# Reading a nanobody interface with a DnaA N-terminal domain-containing protein

The target, from a Clostridiaceae DnaA N-terminal domain-containing protein: MDFYTESLLNIPEEISEVPFTKMEERIKEELKEDFMKLKERVGEKYFEKYFNSLIRINKHEKDLLIITSSESYRSIIMREFFNHIKEVFNVNNIIIAKQ

The starting binder, a nanobody: EVQLVESGGGLVQPGGSLRLSCAASGFTMSHYSFGWFRQAPGQEREFVAAILGSPGDTDYSDSAEGRFTISRDNAKNTVYLQMNSLKPEDTGVYFCARILSSGGNLAERVWGQGTQVTVSS

The predicted pose of the binder on its target:
Amino acid sequence: MDFYTESLLNIPEEISEVPFTKMEERIKEELKEDFMKLKERVGEKYFEKYFNSLIRINKHEKDLLIITSSESYRSIIMREFFNHIKEVFNVNNIIIAKQ
Amino acid sequence: EVQLVESGGGLVQPGGSLRLSCAASGFTMSHYSFGWFRQAPGQEREFVAAILGSPGDTDYSDSAEGRFTISRDNAKNTVYLQMNSLKPEDTGVYFCARILSSGGNLAERVWGQGTQVTVSS
């Protein structure tokens, strides 16, 4: 593919709207390894349902911020997956909100 | 009677600035985390910014990073959102909310009624 041919390719615009894609495709690089470890710990079905659906996940030293779209997911995450998240991300606190 | 009351919205031209305030009453806010969320007509509410407990760290959505600054004044029981370089897509109703943290579940999510921000020429 030369410059000539490359100019004929319909290259999609890389600037997208705010993504509504799954979290593993948009999580910060420094968290990606831990996020994938969480997938291995909780299994693919639970990971897709509760973690790839997150609006935001970000780490601030020992605090992890989580934004989810569902109150039931917020509750289940904190009740069932709390210890997995703390161990995998090496955090002391999880700060979580439903959007 | 826990309340959050937003103010400071208004009409502003693109490129302009606004400072939103979120006055908390009925509780001492110093150990709580807070967030700003916004909702444009016909869209779901979306996360804008958060300030974590203690004099703590801040977090921003991709659209807000670099333009907005969340802060708090615990003595005034108030959270702020400084919005610079405003764009028409920032138009919406802005809500302040108290964010739950691990170990605490006394916090029913508390929202204000919102303050309208309109960015238009």

The site on the target includes strands carrying R56, N58, H60, L65 and I67, another strand running from N93 to K98, and a helical flank bearing E71, R74, M78 and F82. Residues are numbered sequentially along each chain, without an antibody scheme. Every structure and outcome here is a computed prediction, untested by experiment. Each trial makes one change to the incumbent, the best design so far.

## CDR2 on the strands, CDR3 by the helix

What does L52Y do in the binder's CDR2? The modelled interface deteriorates sharply. Leucine rests against the target's H60 and I95, whereas the tyrosine variant cannot be placed with confidence. The space probably suits a compact hydrophobic side chain better than a long aromatic one, and L52 stays.

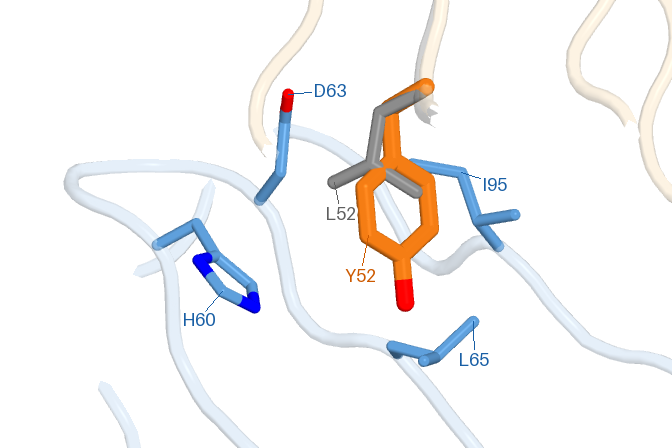
L52Y laid onto the earlier pose, with the old side chain gray, the new one orange, and target H60, D63, L65 and I95 blue. In every panel, a dashed line is a polar contact in that particular model; the text goes by what most predictions agree on, which may be fewer bonds.

How does R109D fare in CDR3? It scores far below the incumbent and is dropped. Arginine forms a salt bridge with target E71 and a hydrogen bond to the backbone of K98, although it lies near the like charge of R74. Aspartate yields no reliable pose. It may give up arginine's partners while being too short to reach a new one.

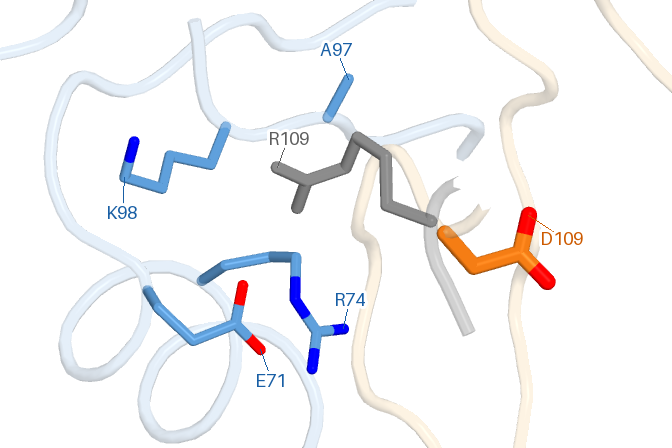
R109D laid onto the earlier pose, beside target E71, R74, A97 and K98.

What follows from D59L in CDR2? Computed binding goes down steeply, so aspartate remains. It forms a salt bridge with target R56, hydrogen-bonds to N58 and H60, and touches L65. The leucine variant has no dependable placement, plausibly because a hydrocarbon of similar size can replace none of those polar bonds.

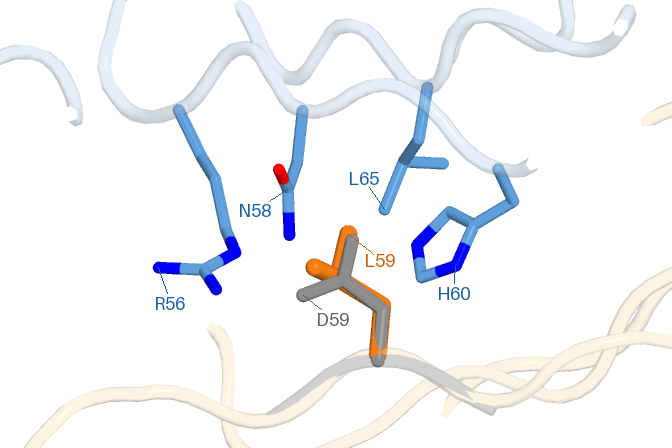
D59L laid onto the earlier pose, among target R56, N58, H60 and L65.

What about R109E? The modelled interface improves greatly, and this variant becomes the incumbent. Glutamate trades the bonds to target E71 and K98 for a salt bridge with R74. Elsewhere, binder S102 gains hydrogen bonds to target N93, while binder R45 comes near the like charge of target K98. Since aspartate carries the same charge and fares so differently, the likely lesson is reach: one extra methylene lets the carboxylate meet R74.

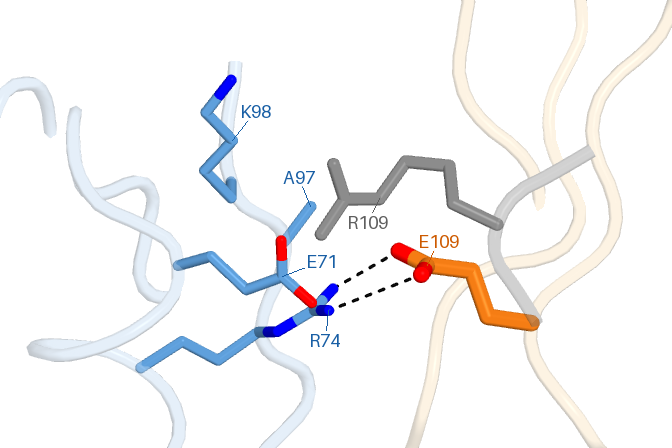
R109E with target E71, R74, A97 and K98.

## CDR1 and CDR2 around target I95 and H60

What happens with S33G in CDR1? The variant scores far below the incumbent, and serine is retained. Serine only grazes target I95, yet with glycine the pose becomes uncertain. So light a contact hardly explains the loss, though glycine's flexibility may unsettle the loop.

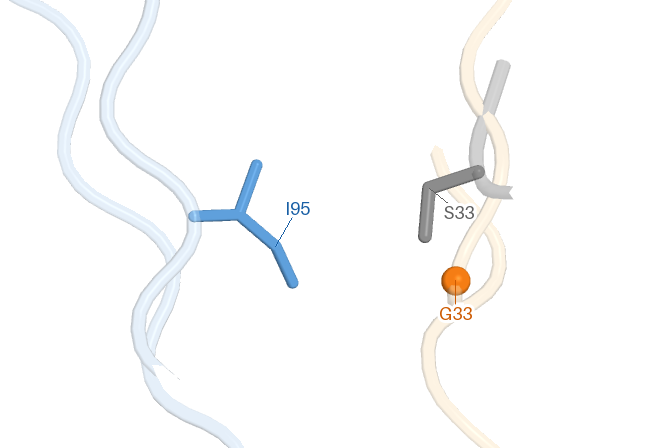
S33G next to target I95.

Which way does T58I, in CDR2, move computed binding? It goes down a long way, so threonine stays. T58 makes only glancing contact with target H60, and the isoleucine variant cannot be positioned reliably. The contacts leave this result unexplained.

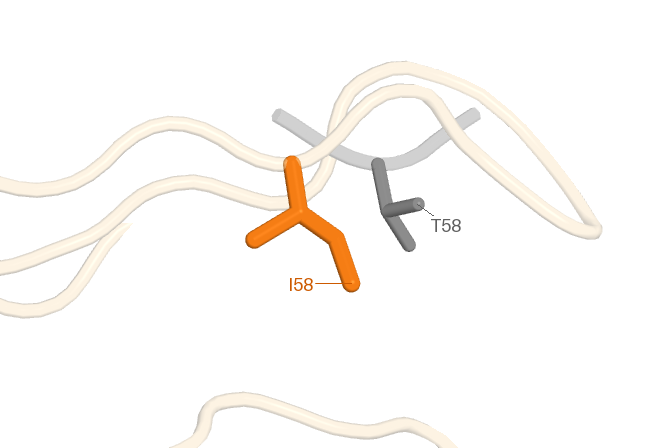
T58I, with no target residue near enough to draw.

And one position earlier, what does D57S do? The modelled interface improves, and serine joins E109 in the incumbent. Both side chains lie against target H60, but in CDR3, binder S101 and the backbone of G103 gain hydrogen bonds to target N93. Removing a negative charge near target E61 may help, although the local contacts do not establish a cause.

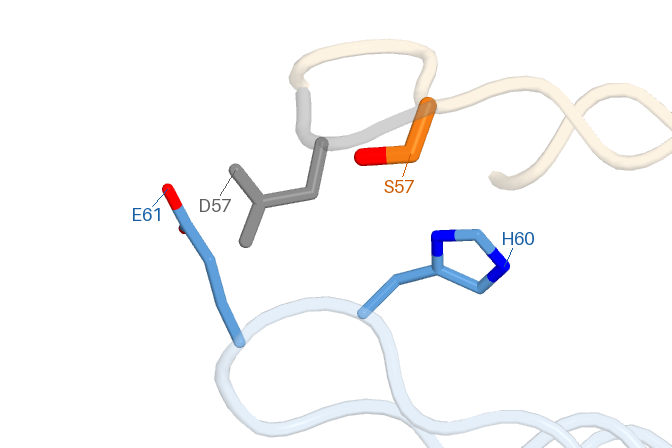
D57S beside target H60 and E61.

## Opposite the target's arginines, R74 and R56

How does E109Y compare with the incumbent? It scores far lower and is set aside. Glutamate bridges to target R74 despite the nearby negative charge of E71. Tyrosine instead leans on R74 and A97 and hydrogen-bonds to the backbone of I96. Binder L52 gains contact with target L65, but binder S33, F37 and L100 lose their packing against target I95, A97 and I96, respectively. The new contacts apparently cannot repay the lost bridge and looser fit along the strand.

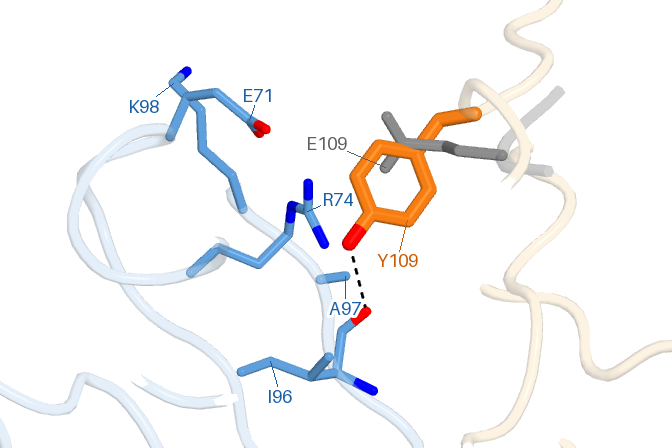
E109Y among target E71, R74, I96, A97 and K98.

What if E109R restores the starting residue in this new background? Computed binding goes down sharply, and glutamate keeps its place. Arginine pairs with target E71 again, but faces R74 with a like charge. Binder F37 and L100 lose packing on the target strand, and binder S101 loses its bond to target N93. Either residue makes a salt bridge, so the choice of partner seems to matter.

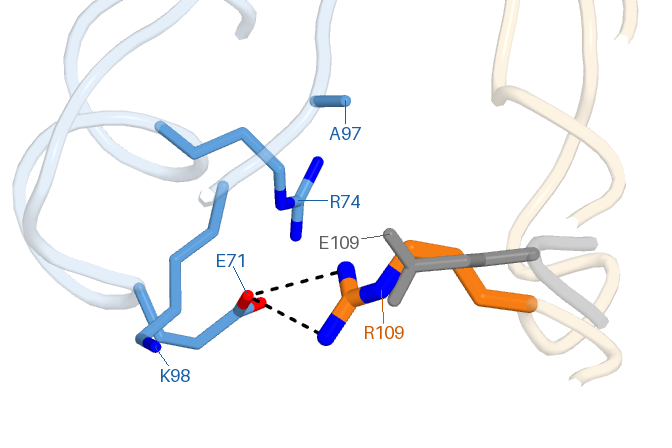
R109 replacing glutamate in E109R, near target E71, R74, A97 and K98.

Back in CDR2, what comes of T58E? It scores about level with the incumbent, which keeps threonine. Glutamate brushes target H60 just as lightly, and the binder's framework residue F47 gains contact with target L65. Taken with T58I, this suggests that the position tolerates polar side chains better than hydrophobic ones.

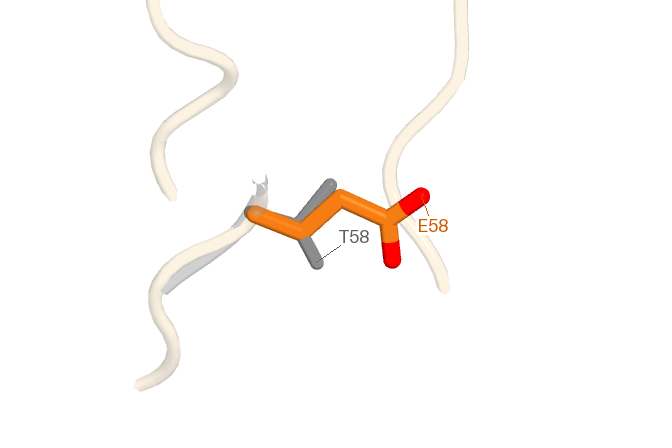
T58E, shown with no target residue in range.

What is the effect of L100E in CDR3? The modelled interface deteriorates, and the change is discarded. Leucine packs against target I96 and shares a backbone hydrogen bond with it, whereas glutamate only skims R74 and I94 through I96. Binder L106 and E109 gain packing on the helix, but binder F37, A50 and S101 lose contacts with target A97, L65 and N93, respectively. A second acid near R74 may draw the loop away from its strand pairing.

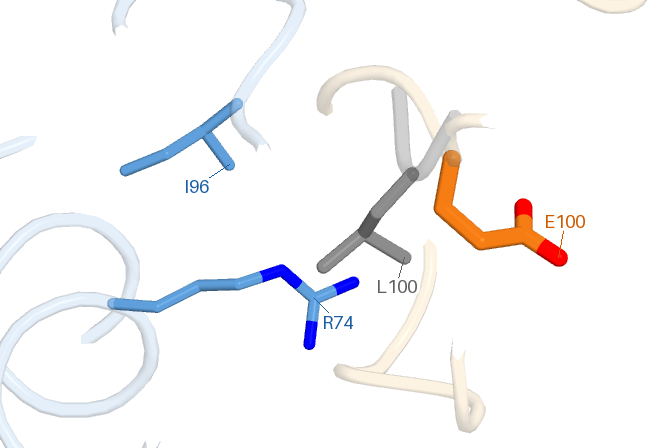
L100E beside target R74 and I96.

How does the design respond to D59T? Computed binding goes down heavily, and D59 is kept. Threonine gives no trustworthy pose to compare with aspartate's network around target R56, N58 and H60. Its hydroxyl can form hydrogen bonds, but polarity alone is probably no substitute for the carboxylate's charge and shape.

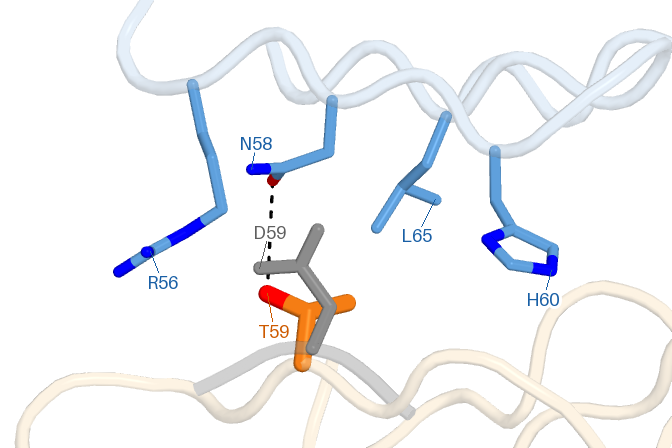
D59T with target R56, N58, H60 and L65.

Where does L100Q rank? It scores above the incumbent and replaces it. Glutamine preserves leucine's backbone bond and packing with target I96 and adds a hydrogen bond to R74, although binder S101 and G103 lose their bonds to target N93. Unlike the similarly sized glutamate, the neutral amide seems able to engage the helix while the backbone stays paired with the strand.

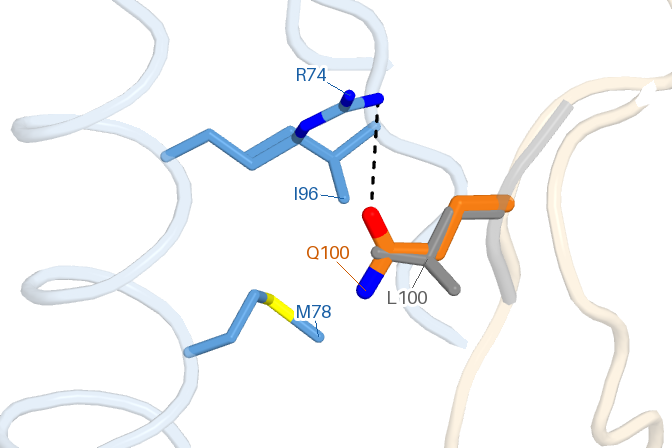
L100Q near target R74, M78 and I96.

## The CDR2 tip and the strand contacts

What does P55S do at the tip of CDR2? Computed binding goes up, and the change is carried forward. Proline has no consistent contact with the target, while serine hydrogen-bonds to target D63 through both backbone and side chain. Binder S54 also gains a bond to D63, though binder D59 loses packing against target R56. Proline lacks a backbone NH, so serine plausibly helps by supplying that donor, a hydroxyl and some freedom to orient them.

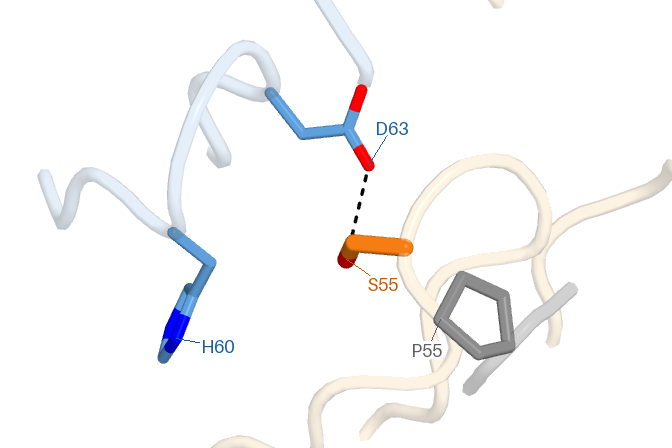
P55S near target H60 and D63, with the old binder laid onto the new pose.

What happens when Q100A shortens that CDR3 side chain? The variant scores below the incumbent, so glutamine stays. Alanine keeps the backbone bond to target I96 but loses the packing there and the hydrogen bond to R74. Binder E109 also loses its bridge to R74, while binder S102 gains contact with target M78. Glutamine may therefore help hold R74 where E109 can reach it.

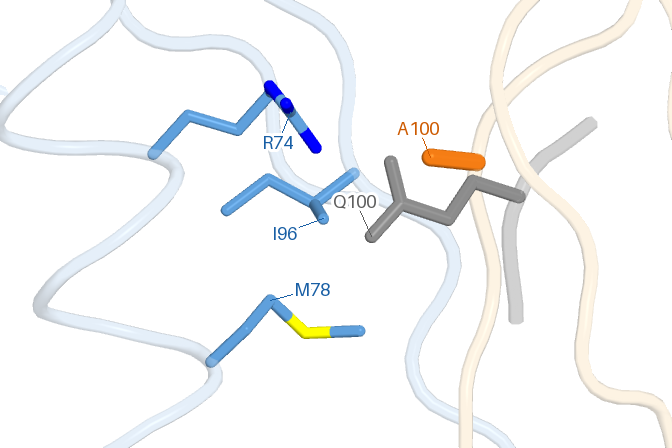
Q100A beside target R74, M78 and I96.

And how does D59Y fare? The modelled interface deteriorates severely, leaving the incumbent unchanged. Aspartate bonds to target R56, N58 and H60, while the tyrosine variant has no credible pose. As with leucine and threonine, the missing carboxylate is the likely cause, perhaps compounded here by bulk.

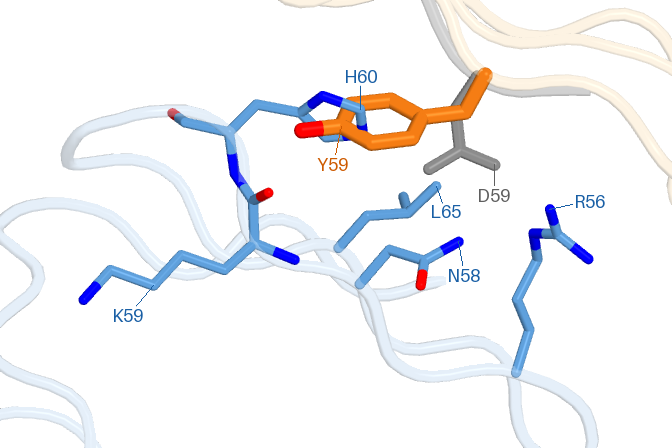
D59Y laid onto the earlier pose, among target R56, N58, H60 and L65.

## The whole interface

The best design of the series carries P55S, D57S, L100Q and R109E, and it scores far above the start with a confidently predicted interface.

Its sequence: EVQLVESGGGLVQPGGSLRLSCAASGFTMSHYSFGWFRQAPGQEREFVAAILGSSGSTDYSDSAEGRFTISRDNAKNTVYLQMNSLKPEDTGVYFCARIQSSGGNLAEEVWGQGTQVTVSS

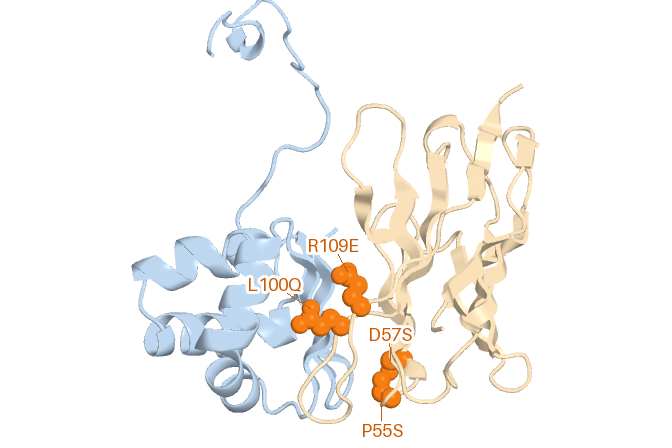
The final complex, with the target pale blue, the binder pale orange, and side chains that differ from the start as orange spheres.

So what does this target want from a binder? In CDR2, the predictions favor aspartate at 59 facing target R56, N58 and H60, and leucine at 52 against H60 and I95. They also favor serine at 57 and small hydrogen-bond donors at 54 and 55, opposite target D63.

In CDR3, they favor backbone pairing with target I94 and I96, with R74 engaged by a neutral glutamine at binder position 100 and a glutamate at 109. Binder F37, F47 and I99 supply hydrophobic packing on the strands, although no trial varies them.

The predictions argue against replacing the binder's D59, placing tyrosine at 52, glycine at 33 or isoleucine at 58, and using glutamate or alanine in place of Q100. At 109, they disfavor arginine, tyrosine and even aspartate, which suggests that a side chain facing target R74 needs both a complementary charge and the length to deliver it.